Nanobody edits against a Saprolegniaceae thioesterase

A histidine, ringed and able to hydrogen bond, lies between a glutamate and a glutamine along one strand of this site, with an arginine and a loop rich in glycine and proline nearby. The target is a thioesterase from Saprolegniaceae, possibly just one domain of it.

Target sequence: MTIPRVMWNMLSGVVRRRVNKPAPGCLMDRPSIWKTRIGFIDTDLNVHLNNASYLTQMELAIWYAVAHTGILDRVLAKRWYFLIGSQAIRYRHQIPPLRPIEVHTQTIYWDDTWVYLQARFVCPGTGKLYAEGLSRITLRHGRDTVHPTNMFDVVYQVETGEKQYVQPEMPDVIRDYLAWDASSAVSMKEYALEPTPRLPLTSSFNLPWEKL

Starting nanobody: QVQLVESGGGSVQAGGSLRLSCAASGSTDKIEVMGWFRQAPGKEREGVAALLTWNDKPYYADSVKGRFTVSLDNAKNTVYLQMNSLKPEDTALYYCAAKERGWGGYLDPSNYDYWGQGTQVTVSA

Folding the sequences together gives this model.
Amino acid sequence: MTIPRVMWNMLSGVVRRRVNKPAPGCLMDRPSIWKTRIGFIDTDLNVHLNNASYLTQMELAIWYAVAHTGILDRVLAKRWYFLIGSQAIRYRHQIPPLRPIEVHTQTIYWDDTWVYLQARFVCPGTGKLYAEGLSRITLRHGRDTVHPTNMFDVVYQVETGEKQYVQPEMPDVIRDYLAWDASSAVSMKEYALEPTPRLPLTSSFNLPWEKL
Amino acid sequence: QVQLVESGGGSVQAGGSLRLSCAASGSTDKIEVMGWFRQAPGKEREGVAALLTWNDKPYYADSVKGRFTVSLDNAKNTVYLQMNSLKPEDTALYYCAAKERGWGGYLDPSNYDYWGQGTQVTVSA
Repeated sequence: MTIPRVMWNMLSGVVRRRVNKPAPGCLMDRPSIWKTRIGFIDTDLNVHLNNASYLTQMELAIWYAVAHTGILDRVLAKRWYFLIGSQAIRYRHQIPPLRPIEVHTQTIYWDDTWVYLQARFVCPGTGKLYAEGLSRITLRHGRDTVHPTNMFDVVYQVETGEKQYVQPEMPDVIRDYLAWDASSAVSMKEYALEPTPRLPLTSSFNLPWEKL
Repeated sequence: QVQLVESGGGSVQAGGSLRLSCAASGSTDKIEVMGWFRQAPGKEREGVAALLTWNDKPYYADSVKGRFTVSLDNAKNTVYLQMNSLKPEDTALYYCAAKERGWGGYLDPSNYDYWGQGTQVTVSA
């Protein structure tokens, strides 16, 4: 379970904010950089970071970033909560255990509901890219969606209304991610209407061991 | 557009030092990473060093770590590569490159947006 790790990394971000407050625009104009080390619990039988643990590290990096930038304080004060709608990750190189890594987290797109965070898993010495991921996140208060710009004022360290935010041009990777999301939503709706597809009795594609 | 002009190449004996310079001009406000790459005859271009321009965080290839130092002079828009303890295998054509915000690793040449013409470094035994 990752709850103690989430709490630890939130605390780490809060402490880091007290010691070395980030410059305005961290997480937006430039990445939040979270330094960590892969433990043996995070590895698979090949002694490398397992695929499920990448999602865990992305989440821990986000909790660090929201604490370090001060977003967490705003979220707690306003009784907001985060909801992760979906995530994607592309693996390029395995990460050895005990090796220090950096997770670079940065906003690459947003709309009236969602913020899209890029995560890069990077070697601290060489800048080698181990993996890249996306997280699609919304902020809620009760049943209502909180507009992402409510977080941006905290990141830029300005008062509400002092800064205007222009939605960036949609990157190709986000367009394709949204296309996948739309197709997935249709697929899930179709399953809910007809959850068990019927096969004709005359289907001829049985494998020999499937004689029933 | 961004133009990159390298200088400082030359010949040196093994164990010597050279300092390469790369002057950037044009629309440099969106450049987030400056990098040095090299290509030896018959080999693919490889990353040597890179620097995040906003916090001066450097990255180095393992083959040059401890010997090479990358730095940036923001006032002159110039990135430097100090090469110490040079070896014959460091002989190559050295390129300066610049990357806008985007994807990819910092020593991966495939995602860099702007390139210089290169400067030759030759290290004799």

All structures and binding effects here are model predictions, not experimental findings. Numbering runs sequentially along each chain, with no antibody scheme. Every mutant is built on and compared with the current lead, initially the starting nanobody.

Mutant 1. The binder gets phenylalanine in place of Trp54 (CDR2) and alanine in place of Gly105 (CDR3). The tryptophan rests against target Arg30, Pro31 and Ile33, while the glycine grazes target Gly127 and Leu129. This mutant ranks far worse, with no reliable pose. A smaller ring may cover too little surface, or the added methyl may crowd the target loop.

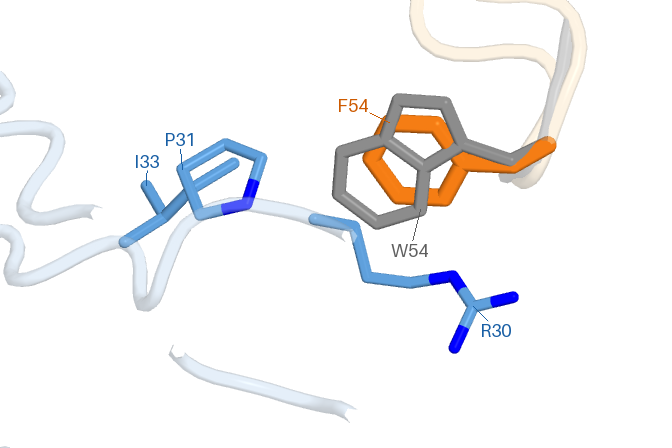
Phenylalanine (new, orange) in place of Trp54 (old, gray), overlaid on the earlier pose beside target Arg30, Pro31 and Ile33 (blue). Each close-up shows one of several predicted models, with close polar atoms joined by dashes; the text counts only contacts that most of the models share.

Mutant 2. Next come glutamine in place of Glu32 (CDR1) and leucine in place of Lys99 (CDR3), neither of which steadily touches the target. The pair ranks better and becomes the current lead. Gln32 hydrogen bonds to the backbone of target Asp29, plausibly because an amide can donate a hydrogen bond and avoids repelling that acid. Leu99 makes no steady contact but could help indirectly. Elsewhere, binder Gly105 gains a backbone bond to target Gly127, while binder Gly102 loses its bond to target Arg120.

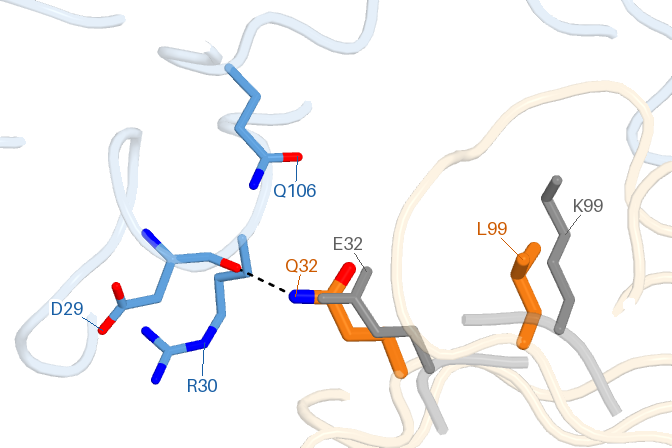
Glutamine in place of Glu32 and leucine in place of Lys99, with target Asp29, Arg30 and Gln106.

Mutant 3. In CDR2, this one has methionine in place of Leu52 and glutamine in place of Tyr59. The leucine brushes target Ile33; the tyrosine hydrogen bonds to target Glu102 and lies along the loop from Pro124 to Gly127. It ranks far worse and cannot be placed with confidence. Glutamine lacks a flat ring to lay against that loop, a likely cost, though methionine may contribute.

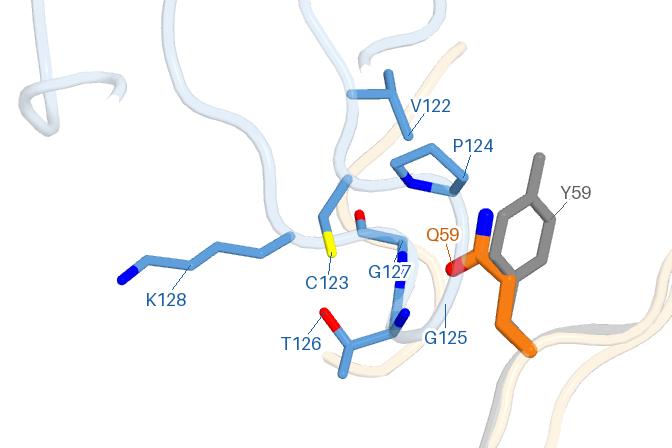
Glutamine in place of Tyr59, overlaid on the earlier pose along target Val122 to Lys128.

Mutant 4. Serine in place of Tyr59 accompanies leucine in place of Trp103. The tyrosine holds target Glu102 and the loop, and the CDR3 tryptophan covers target Gln106, Ile108, Gln118 and Arg120. The result ranks far worse, its pose uncertain. Serine keeps a hydroxyl but probably cannot reach the glutamate, and leucine's share is unknown.

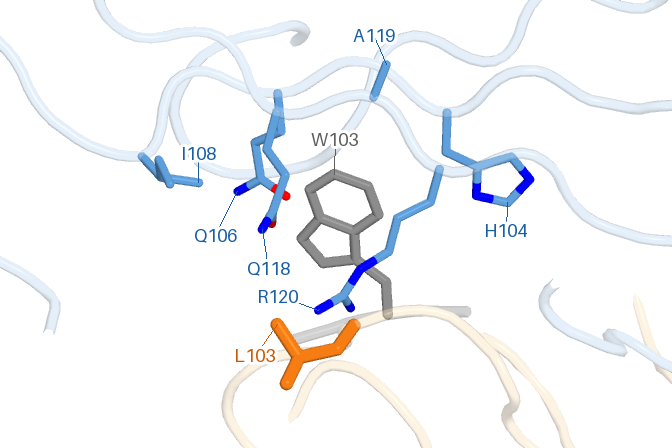
Leucine in place of Trp103, overlaid on the earlier pose near target Gln106, Ile108, Gln118 and Arg120.

Mutant 5. CDR3 takes histidine in place of Arg101, which skims target Gln106 to Ile108, and tyrosine in place of Leu107, which leans on target Thr126. This ranks far worse, and no dependable pose emerges. A ring may be too bulky beside the threonine, or arginine's reach may be missed.

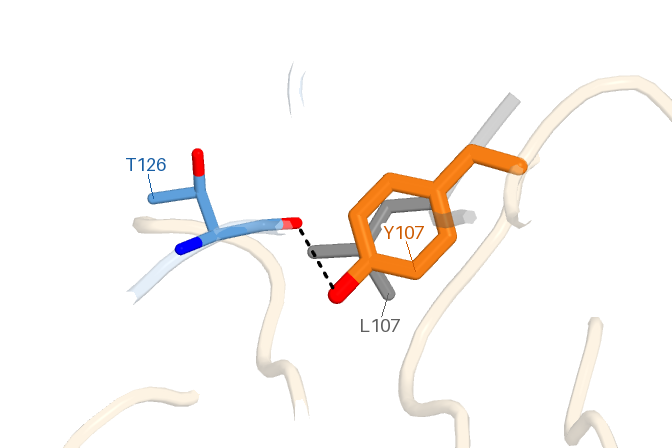
Tyrosine in place of Leu107, beside target Thr126.

Mutant 6. Here the edits are alanine in place of Gly105 and histidine in place of Leu107. The glycine shares a backbone hydrogen bond with target Gly127, and the leucine contacts target Thr126. The mutant ranks far worse, without a settled pose. Both edits change residues facing the target loop, so either could disturb the fit.

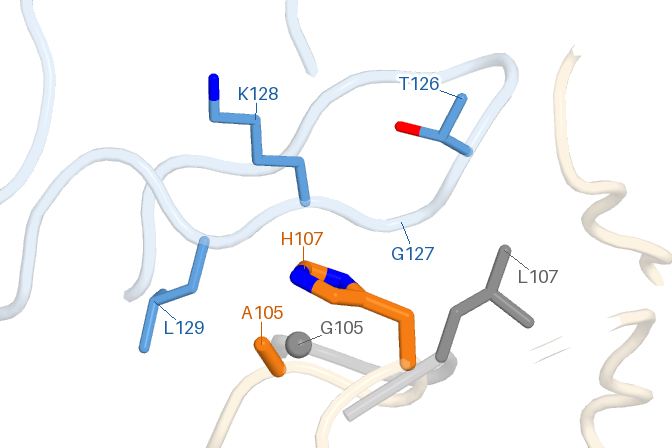
Alanine in place of Gly105 and histidine in place of Leu107, overlaid on the earlier pose by target Thr126 to Leu129.

Mutant 7. Proline in place of Gly105 is paired with histidine in place of Tyr106. Both old residues bond to the backbone of target Gly127, and the tyrosine also sits against and hydrogen bonds to target His104. Together they rank far worse, leaving the binding mode unclear. Proline restricts the backbone and has no amide hydrogen, while histidine is shorter than tyrosine; either might undo those contacts.

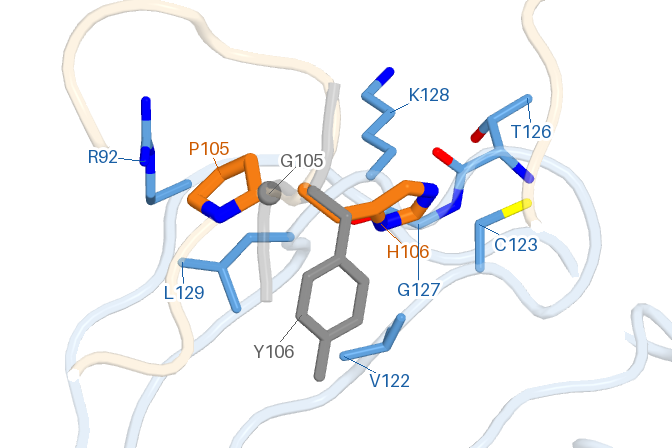
Proline in place of Gly105 and histidine in place of Tyr106, overlaid on the earlier pose near target Val122, Gly127 and Leu129.

Mutant 8. The binder receives histidine in place of Tyr59, the partner of target Glu102 and the loop, and tryptophan in place of Gly102, which has no steady contact. It ranks far worse, and its placement is unreliable. The shorter ring may miss the glutamate, or tryptophan may not fit.

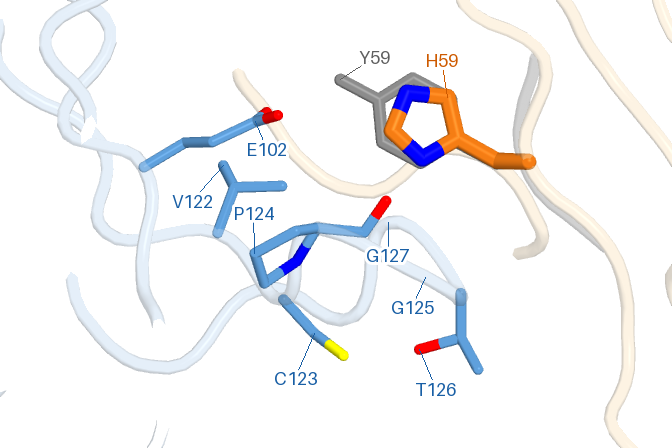
Histidine in place of Tyr59, overlaid on the earlier pose with target Glu102 and Val122 to Gly127.

Mutant 9. Glycine in place of Pro58 comes with isoleucine in place of Leu107. The CDR2 proline grazes target Pro124, and the leucine rests on target Thr126. This combination ranks better and is carried forward. The new residues touch the loop only lightly, but binder Gly104 gains a backbone bond to target Glu132 and binder Tyr106 a hydrogen bond to target Arg120, while the Gly105 backbone bond goes. The binder's loops may be settling differently, through either edit.

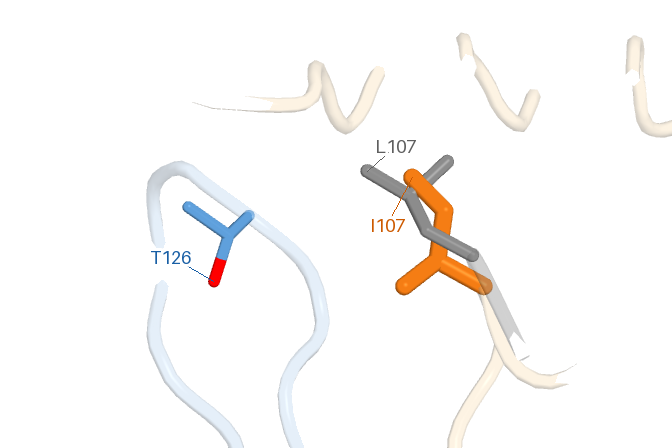
Isoleucine in place of Leu107, beside target Thr126.

Mutant 10. This mutant carries arginine in place of Tyr59 and phenylalanine in place of Tyr106. Both tyrosines contact target Val122 and hydrogen bond to target His104; Tyr59 also bonds to target Glu102, and Tyr106 to target Arg120. It ranks far worse, with no trustworthy pose. Arginine could pair with the glutamate but lacks the ring, and phenylalanine lacks the hydroxyl, so either loss may be responsible.

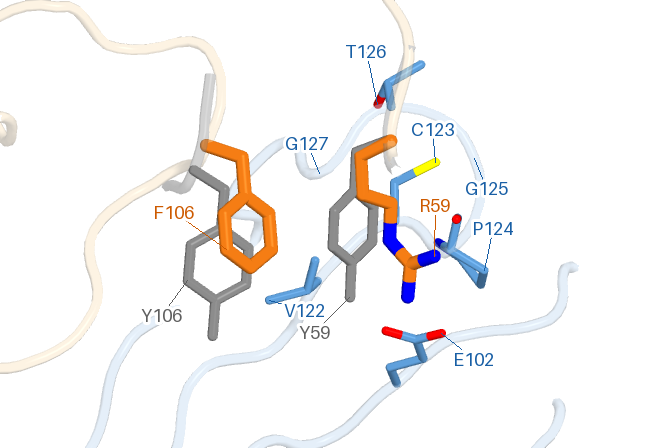
Arginine in place of Tyr59 and phenylalanine in place of Tyr106, overlaid on the earlier pose with target Glu102 and Val122 to Gly127.

Mutant 11. CDR3 gets proline in place of Gly102 and lysine in place of Trp103. The glycine's backbone bonds to target Arg120, and the tryptophan spreads over target Ile108, Gln118, Glu132, Leu134 and Val173. The mutant ranks better and takes over as the current lead. Pro102 nestles against target Pro31, Lys103 just brushes target Arg120, and binder Gly104 lets go of target Glu132. Proline may stiffen CDR3 usefully, though neither edit is isolated. Tryptophan's broad contact appears dispensable here, pointing suspicion in mutant 4 toward the loss of Tyr59.

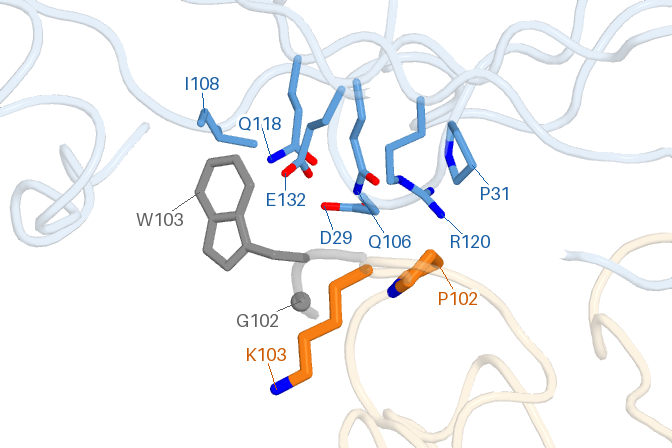
Proline in place of Gly102 and lysine in place of Trp103, with target Pro31, Ile108, Arg120 and Glu132.

Mutant 12. Now there is leucine in place of Ile107, which contacts target Thr126, and glutamate in place of Asp108, which is only just within reach of target Arg92. This one ranks worse. The longer Glu108 forms a salt bridge with Arg92, but Leu107 only grazes Thr126 and binder Tyr106 loses contact with target Val122. Looser packing may outweigh the new charge pair.

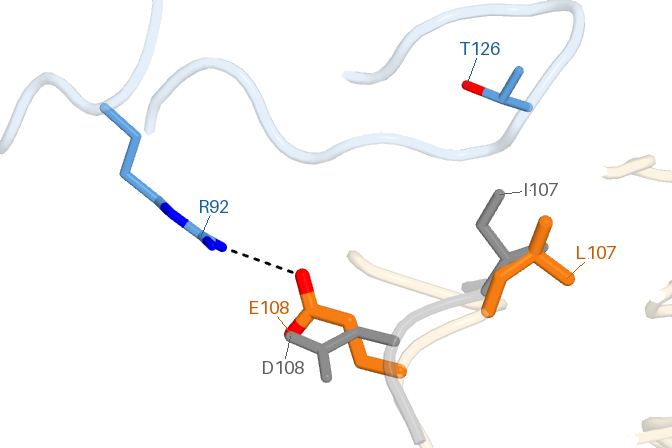
Leucine in place of Ile107 and glutamate in place of Asp108, with target Thr126 and Arg92.

Mutant 13. The edits are histidine in place of Asn55 (CDR2), lightly touching target Ile33, and histidine in place of Gly105, lightly touching target Gly127 and Leu129. They rank far worse, and the pose is unresolved. Position 105 may have no room for a side chain, though the CDR2 edit could also hurt.

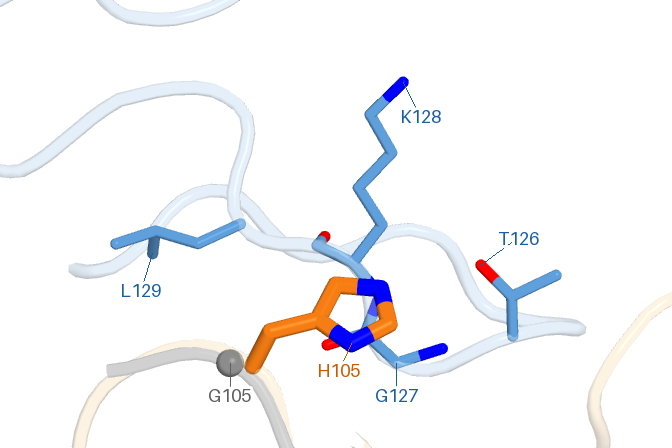
Histidine in place of Gly105, overlaid on the earlier pose by target Thr126 to Leu129.

Mutant 14. Tyrosine in place of Gly58 joins leucine in place of Gly105. The former glycine skims target Pro124, the latter target Gly127 and Leu129. The pair ranks far worse and finds no convincing pose. Every replacement of Gly105 has fared this way, suggesting a tight space or a turn that needs glycine, although each came with another edit.

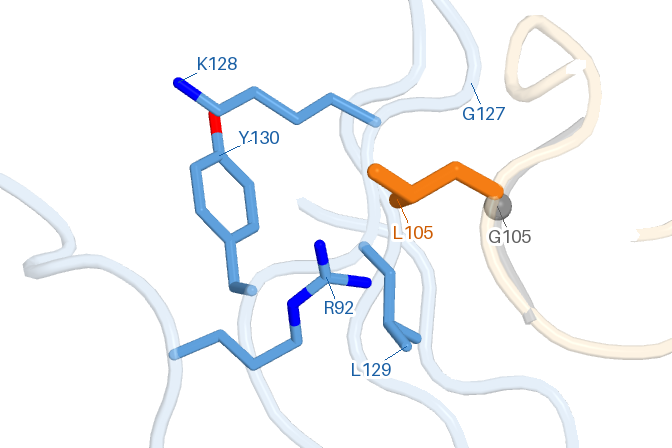
Leucine in place of Gly105, overlaid on the earlier pose near target Arg92 and Gly127 to Tyr130.

Mutant 15. The binder has serine in place of Asp29 (CDR1), which makes no steady contact, and glutamate in place of Asp108, which grazes target Arg92. It ranks about the same, so the current lead stays. Ser29 remains out of steady contact, and Glu108 again forms the salt bridge. That bridge seems to add little, perhaps because water competes for the charges, making leucine the likelier cost in mutant 12.

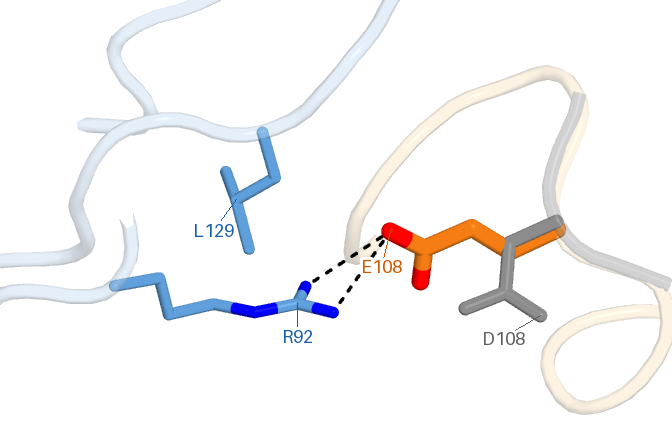
Glutamate in place of Asp108, with target Arg92 and Leu129.

Mutant 16. Isoleucine in place of Leu52 is combined with asparagine in place of Tyr106. The leucine brushes target Ile33 and His104; the tyrosine hydrogen bonds to target His104 and Arg120 and lies against Val122 and Gly127. This ranks far worse, with no credible placement. Asparagine is probably too short to span those partners, though isoleucine may contribute.

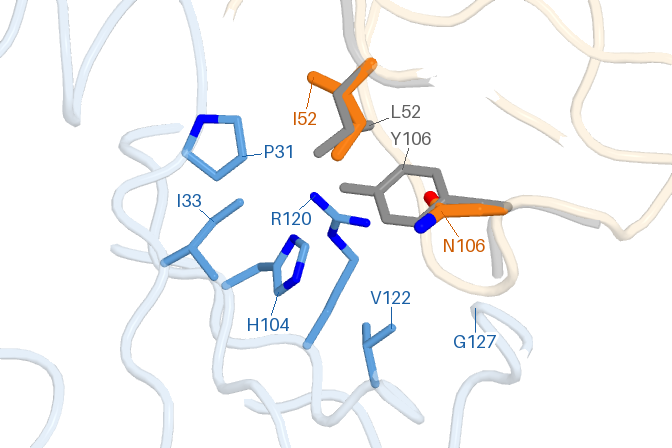
Isoleucine in place of Leu52 and asparagine in place of Tyr106, overlaid on the earlier pose with target Ile33, His104, Arg120 and Val122.

Mutant 17. This has phenylalanine in place of Tyr59, which bonds to target Glu102 and lines the loop, and glutamate in place of Gly104, whose backbone bonds to target Arg120. It ranks far worse, and the pose is doubtful. Phenylalanine cannot hydrogen bond to Glu102, and a side chain at binder position 104 could distort CDR3; the two explanations cannot be separated.

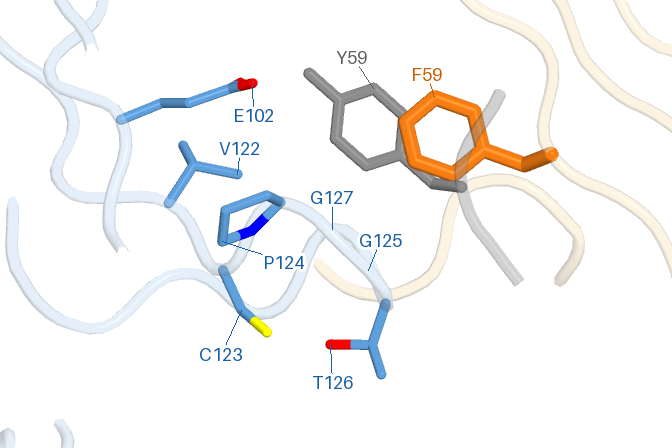
Phenylalanine in place of Tyr59, overlaid on the earlier pose with target Glu102 and Val122 to Gly127.

The best design overall is mutant 11, which includes the edits from mutants 2 and 9. It ranks far better than the start, and its predicted interface is moderately confident.

Final nanobody: QVQLVESGGGSVQAGGSLRLSCAASGSTDKIQVMGWFRQAPGKEREGVAALLTWNDKGYYADSVKGRFTVSLDNAKNTVYLQMNSLKPEDTALYYCAALERPKGGYIDPSNYDYWGQGTQVTVSA

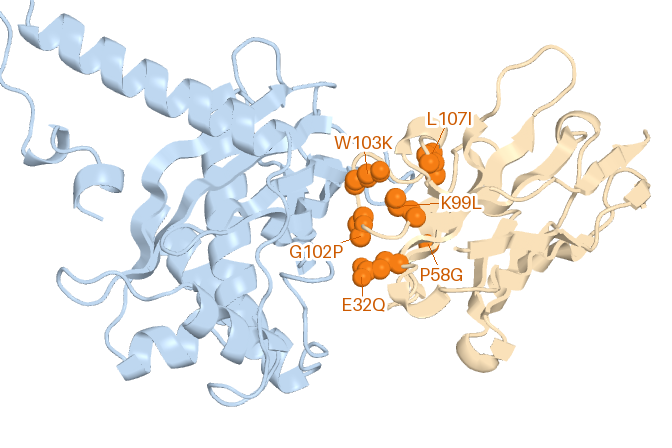
The whole final complex, target pale blue and binder pale orange, with side chains that differ from the start as orange spheres.

The predictions favor tyrosines at binder positions 59 and 106, each offering a ring for packing and a hydroxyl for hydrogen bonding. Tyr59 joins target Glu102 to the Pro124 to Gly127 loop, and Tyr106 spans target His104, Arg120 and Val122. Binder Lys57 supplies a positive charge for target Glu102 and the Tyr60 backbone bonds to target Gly125, though neither was varied.

Around these, the modelled interface uses a neutral amide at binder 32 for the target Asp29 backbone, Trp54 and Pro102 against target Pro31, Arg101 for the target Thr107 backbone, and a compact, branched isoleucine at binder 107 against target Thr126. Since edits came in pairs, individual preferences remain inferences. The predictions argue against replacing either tyrosine, adding side chains at binder Gly105 or, more tentatively, Gly104, and putting rings at binder 107. A salt bridge to target Arg92 brings no evident gain in predicted binding.